How can a small helical protein grip a surface that mixes greasy methionine and leucine side chains with polar glutamines, serines and charged groups? Covering hydrocarbon is generally favorable, but a polar group shut away from water needs a new partner. That is the problem posed by this site on a DUF1844 domain-containing protein from Bdellovibrionales.

Target sequence: MDNQSLPANLSTLIMSLASSATVSMGISPHPETEKTEVNKKMAEFNIDLLLTIKEKTTNNLTQEESKLLDTVISQLQTQFIQI

Starting minibinder, 85 residues: MSELKAFIRYNKYQANAYSGLFRLSEPEEEAERKREEAEEEVAEILERYEEEEDDEETEEEYIEEVQEIYQRLFDELIKLLIEQN

The binder meets the target mainly through its first and third helices, and all replacements are made in the binder. Every structure here is a model, so each effect on binding is predicted rather than measured.

In round 1, what does Tyr13Phe + Tyr70Arg do to the starting design?

Prediction: The pair scores far above the start and becomes the current lead. In helix 1, Phe13 gives up tyrosine's hydrogen bond to target Glu34 but keeps the packing on Pro31 and Glu34 and adds Pro29. Proline rings suit an aromatic neighbor. In helix 3, Tyr70 only grazes target Ser5, whereas Arg70 lies against Leu6. Elsewhere, the binder gains backbone hydrogen bonds to target Thr22 and Ser28 while losing some contact with Asn3 and Gln4. Neither replacement can be credited alone.

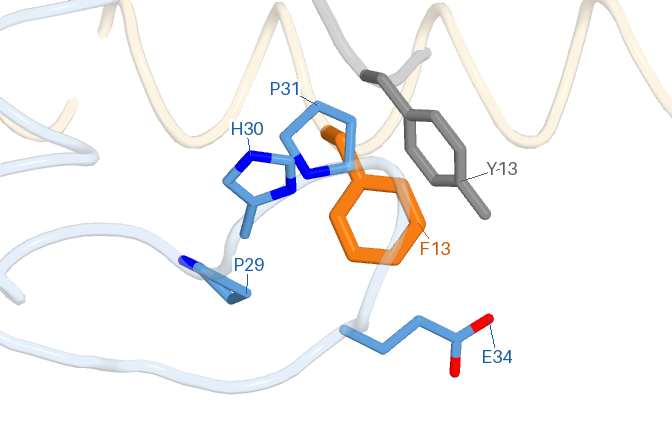
Tyr13Phe beside target Pro29, His30, Pro31 and Glu34, with the old side chain gray, the new one orange and target residues blue. Only one of the repeated predictions is pictured each time, with dashes for its possible hydrogen bonds; the text goes by what most predictions agree on, which may be fewer bonds.

How does Gln67Lys, in helix 3, fare in round 2?

Prediction: It is expected to give a stronger binder and is carried forward. Lysine still rests on target Ser5 but lacks glutamine's hydrogen bond to it. That bond seems dispensable, though the contacts do not explain the gain.

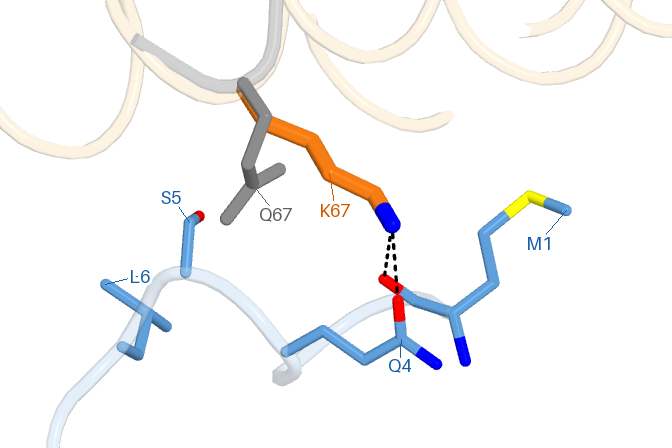
Gln67Lys with target Met1, Gln4, Ser5 and Leu6.

What follows from Arg9Lys + Gln71Asn in round 3?

Prediction: The variant scores far below the current lead, with no reliable bound arrangement. In the lead, binder Arg9 forms a salt bridge with target Glu34, and binder Gln71 touches target Leu6. Both replacements keep the general chemistry but shorten the reach, which may matter at either position.

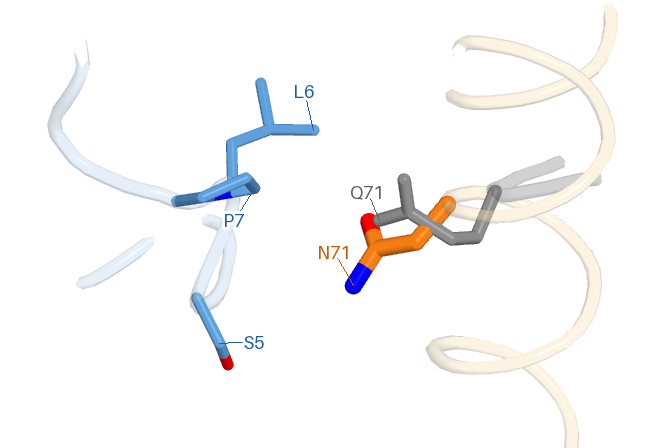
Gln71Asn near target Ser5, Leu6 and Pro7.

Round 4 brings Leu21Ala + Lys67Ser. How does it compare?

Prediction: It is expected to be a much weaker binder, and its placement is uncertain. Leu21, in binder helix 1, normally nestles among target Met15, Ala18, Val72, Gln75 and Leu76. Alanine would leave much of that space empty, although the shortening of Lys67 beside target Ser5 could also contribute.

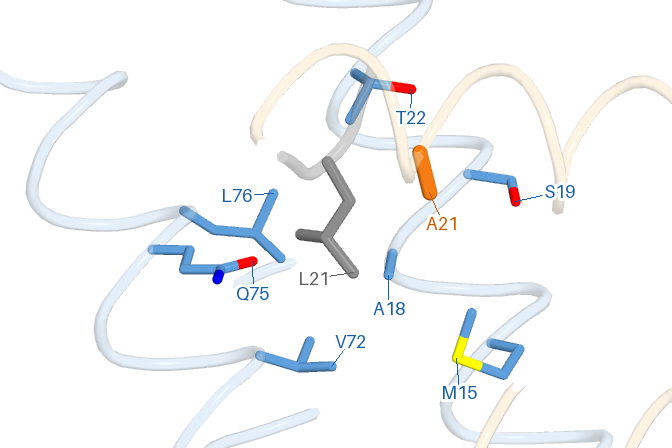
Leu21Ala among target Met15, Ala18, Val72, Gln75 and Leu76.

What about Leu21Ser alone, in round 5?

Prediction: This is predicted to be severely damaging, leaving no trustworthy model of the complex. Here the loss belongs to position 21. A small hydroxyl-bearing side chain probably cannot stand in for leucine in a mostly nonpolar pocket.

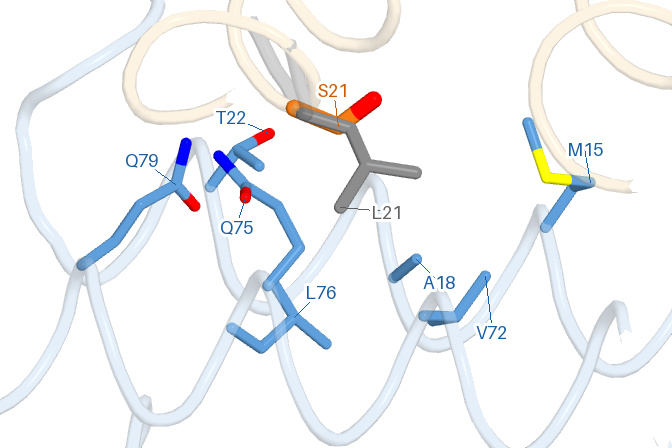
Leu21Ser, laid onto the earlier design's pose, with target Met15, Ala18, Val72 and Leu76.

Where does round 6 land with Gln71Arg + Ile78Val, both in helix 3?

Prediction: The pair is superior by the score and becomes the current lead. Position 71 trades packing on target Leu6 for a hydrogen bond to the Ser5 backbone, a task suited to arginine's long reach. Val78, one carbon smaller than isoleucine, still covers target Met15 and Leu68. Nearby, binder Leu81 gains a backbone hydrogen bond to target Thr71, and binder Ile82 meets target Glu64. The helix may sit more snugly, but the two effects cannot be separated.

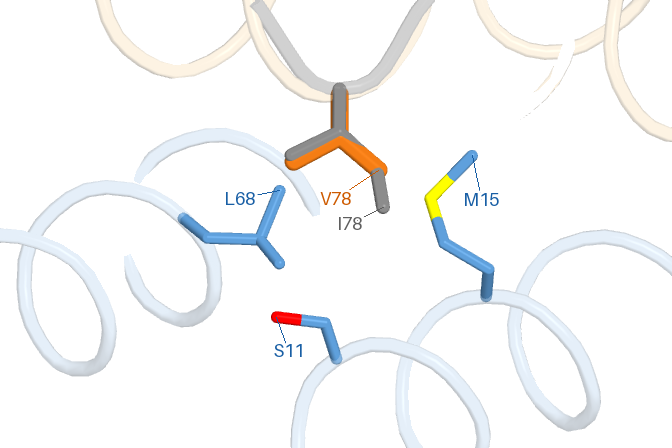
Ile78Val facing target Ser11, Met15 and Leu68.

Does Asn85Gln, at the binder's C-terminus, matter in round 7?

Prediction: It scores level with the current lead and is not kept. Asn85 has no lasting partner, and the longer glutamine merely brushes target Lys67, apparently too little to count.

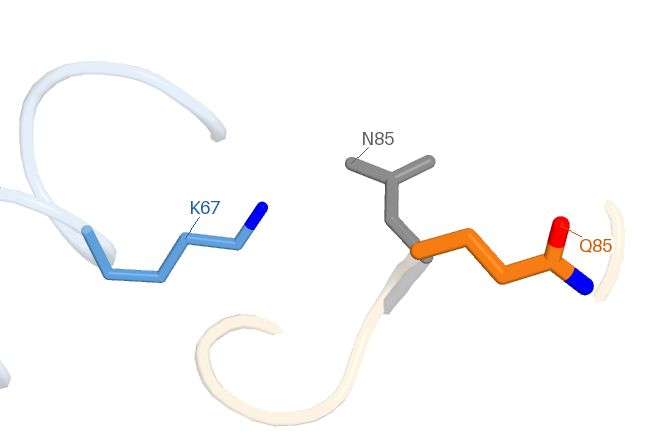
Asn85Gln near target Lys67.

In round 8, what is the effect of Phe74Glu in helix 3?

Prediction: A far weaker binder is expected, with no dependable docking. The Phe74 ring spans target Leu6, Thr12 and Met15. Glutamate likely both forfeits that packing and puts a charge against a largely nonpolar patch.

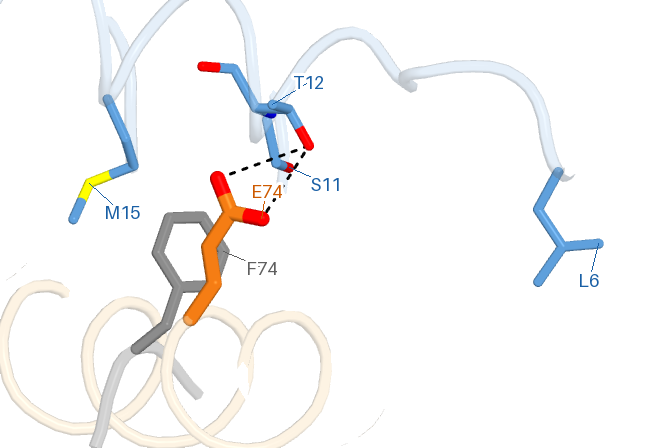
Phe74Glu with target Leu6, Ser11, Thr12 and Met15.

How does round 9 turn out with Tyr18Met + Glu40Arg?

Prediction: The pair is predicted to be tolerated, without gain, so the lead stands. In helix 1, Met18 retains tyrosine's contact with target Met15 but loses Ser19, suggesting that a flexible nonpolar chain can serve here. Position 40, in helix 2, has no steady hold on the target with either charge.

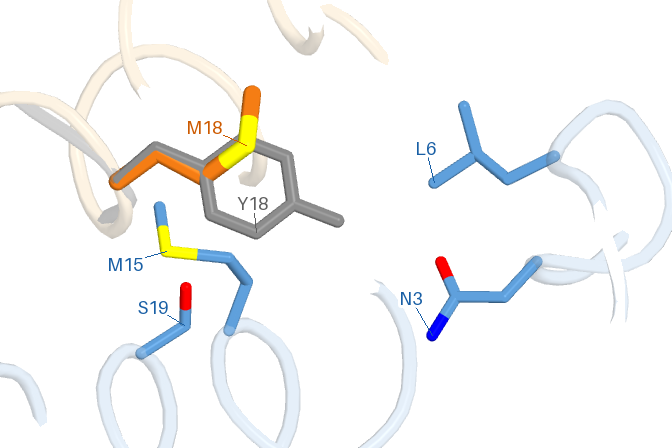
Tyr18Met beside target Asn3, Leu6, Met15 and Ser19.

What happens in round 10 with Tyr10Met + Gly20Ser, both in helix 1?

Prediction: The design is greatly inferior by the score. Position 10 moves from target Met1 to Pro31. Ser20 hydrogen-bonds to target Thr22 and Ser28 and touches Ile27, but glycine's backbone bond to Gln79 disappears. Binder Leu21 also loses target Val72 and picks up Thr22. The helix seems to shift, and new hydrogen bonds need not repay a disturbed fit.

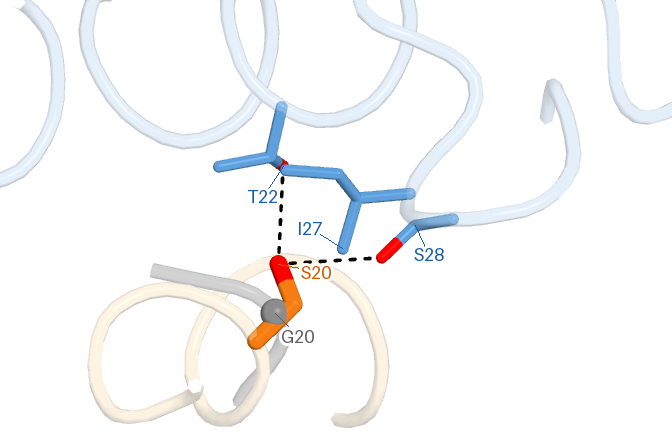
Gly20Ser with target Thr22, Ile27 and Ser28.

Round 11 tries Leu24Met + Val78Ala. What results?

Prediction: It falls far below the current lead, and the model cannot place it convincingly. Leu24, in the loop after binder helix 1, ordinarily leans on target Gln82. Alanine at 78 may be too small to cover target Met15 and Leu68 as valine and isoleucine do, but the loop replacement could share the blame.

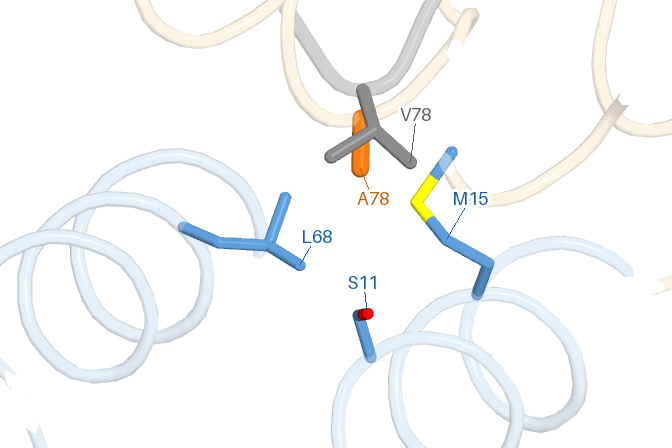
Val78Ala opposite target Ser11, Met15 and Leu68.

How do the helix 1 replacements Tyr10Ile + Phe22Met perform in round 12?

Prediction: Together they are predicted to be highly damaging. Tyr10's contact with target Met1 and Phe22's light touch on target Gln75 and Gln79 both vanish. As in round 10, binder Leu21 slips from target Val72 toward Thr22, and the Gly20 backbone releases target Gln79. Both rounds remove Tyr10, hinting that it helps position the helix, though neither isolates it.

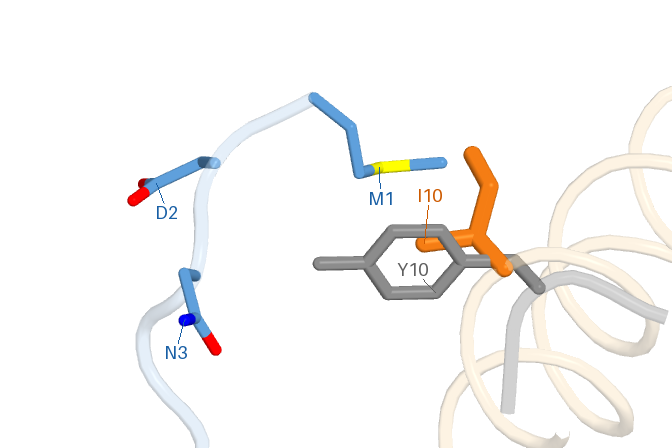
Tyr10Ile near target Met1, Asp2 and Asn3.

What does Phe22His do by itself in round 13?

Prediction: It scores far below the current lead and yields no credible complex. Phe22's faint target contacts do not explain so large a loss. Its nonpolar ring may instead support the binder's own shape near Leu21.

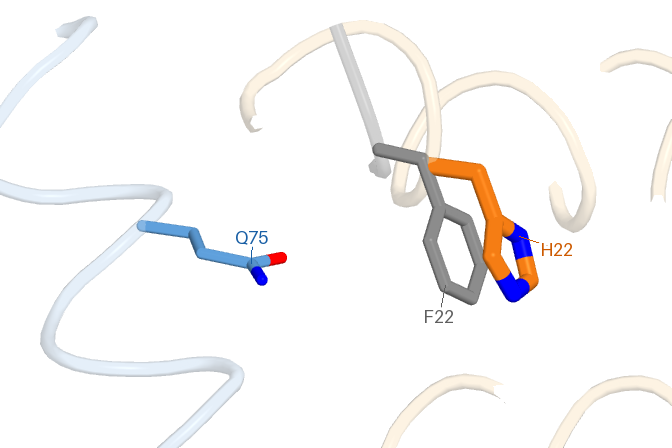
Phe22His next to target Gln75.

In round 14, how does Arg23Ser + Arg71Asn compare?

Prediction: It is expected to bind much more weakly. Loop residue Arg23 lies along target Ile27 and makes backbone hydrogen bonds to Gln75 and Gln79; serine just skims Ile27 and Gln79. Asn71 loses the bond to the target Ser5 backbone, keeping only glancing contact with Ser5 and Leu6. Binder Leu21 also loses its packing on target Val72 and Gln75. Insufficient reach is plausible at either replaced position.

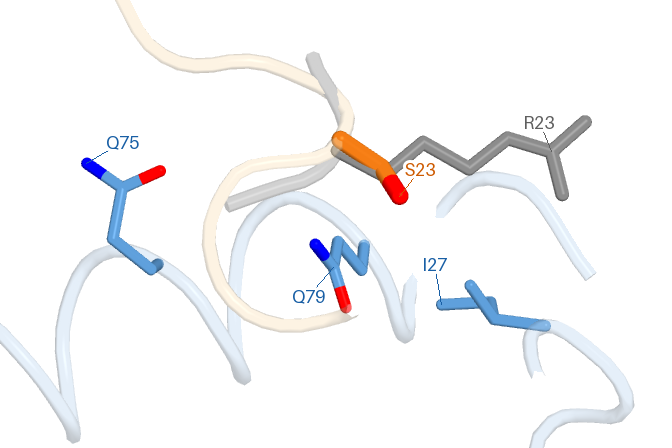
Arg23Ser with target Ile27, Gln75 and Gln79.

What comes of Phe13Leu + Leu21Phe in round 15?

Prediction: The exchange is far inferior by the score, and no binding geometry is well supported. Leucine removes the flat ring that lies on target Pro29 and Pro31, while phenylalanine may crowd the pocket by target Ala18 and Val72. Either could be responsible, but staying hydrophobic is evidently not enough.

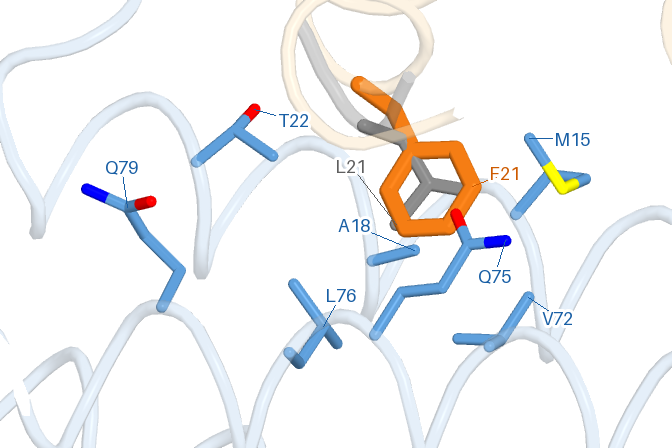
Leu21Phe among target Met15, Ala18, Val72, Gln75 and Leu76.

And what of Leu21Gln in round 16?

Prediction: It is predicted to be very damaging, with the bound position unresolved. Glutamine is near leucine in size but brings a polar amide toward target Met15, Val72 and Leu76. Taken with the alanine, serine and phenylalanine variants, this suggests that the pocket selects for both shape and nonpolar character.

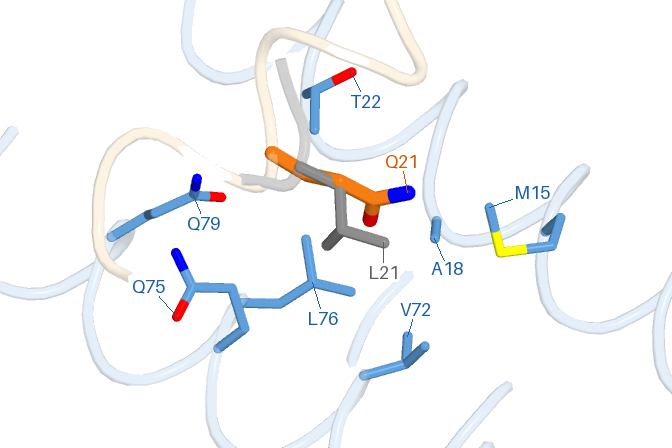
Leu21Gln, overlaid on the earlier design's pose, with target Met15, Ala18, Val72 and Leu76.

The best design is the lead from round 6, carrying Tyr13Phe + Gln67Lys + Tyr70Arg + Gln71Arg + Ile78Val. It scores far above the start, and its interface is modeled with confidence.

Final sequence: MSELKAFIRYNKFQANAYSGLFRLSEPEEEAERKREEAEEEVAEILERYEEEEDDEETEEEYIEEVKEIRRRLFDELVKLLIEQN

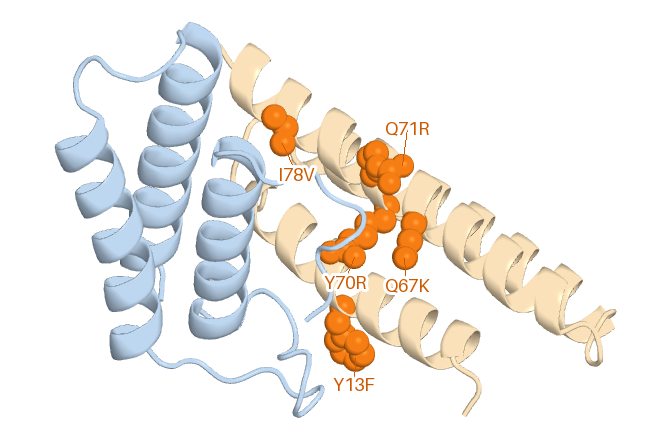
The whole final complex, with the target pale blue, the binder pale orange and side chains that differ from the start as orange spheres.

What, then, does this target want? The predictions favor a nonpolar center, with binder Leu21 in the pocket lined by target Met15, Ala18, Val72 and Leu76, and binder Phe74 across target Leu6, Thr12 and Met15. Binder Val78, Leu81 and Ile82 extend that cover over target Leu68. Phe22 is also worth keeping despite its slight contact.

Around this center, the favored design sets Phe13 against the target's prolines and Arg9 against target Glu34. Long, basic side chains at binder positions 67, 70 and 71 meet the target's N-terminal stretch. Retaining binder Tyr10, Gly20 and Arg23 is prudent, although the evidence comes from paired replacements, while positions 18, 40 and 85 appear more forgiving. The predictions argue against polar groups at 21 and 22 and a negative charge at 74 and, less directly, against shrinking 71 to asparagine or 78 to alanine.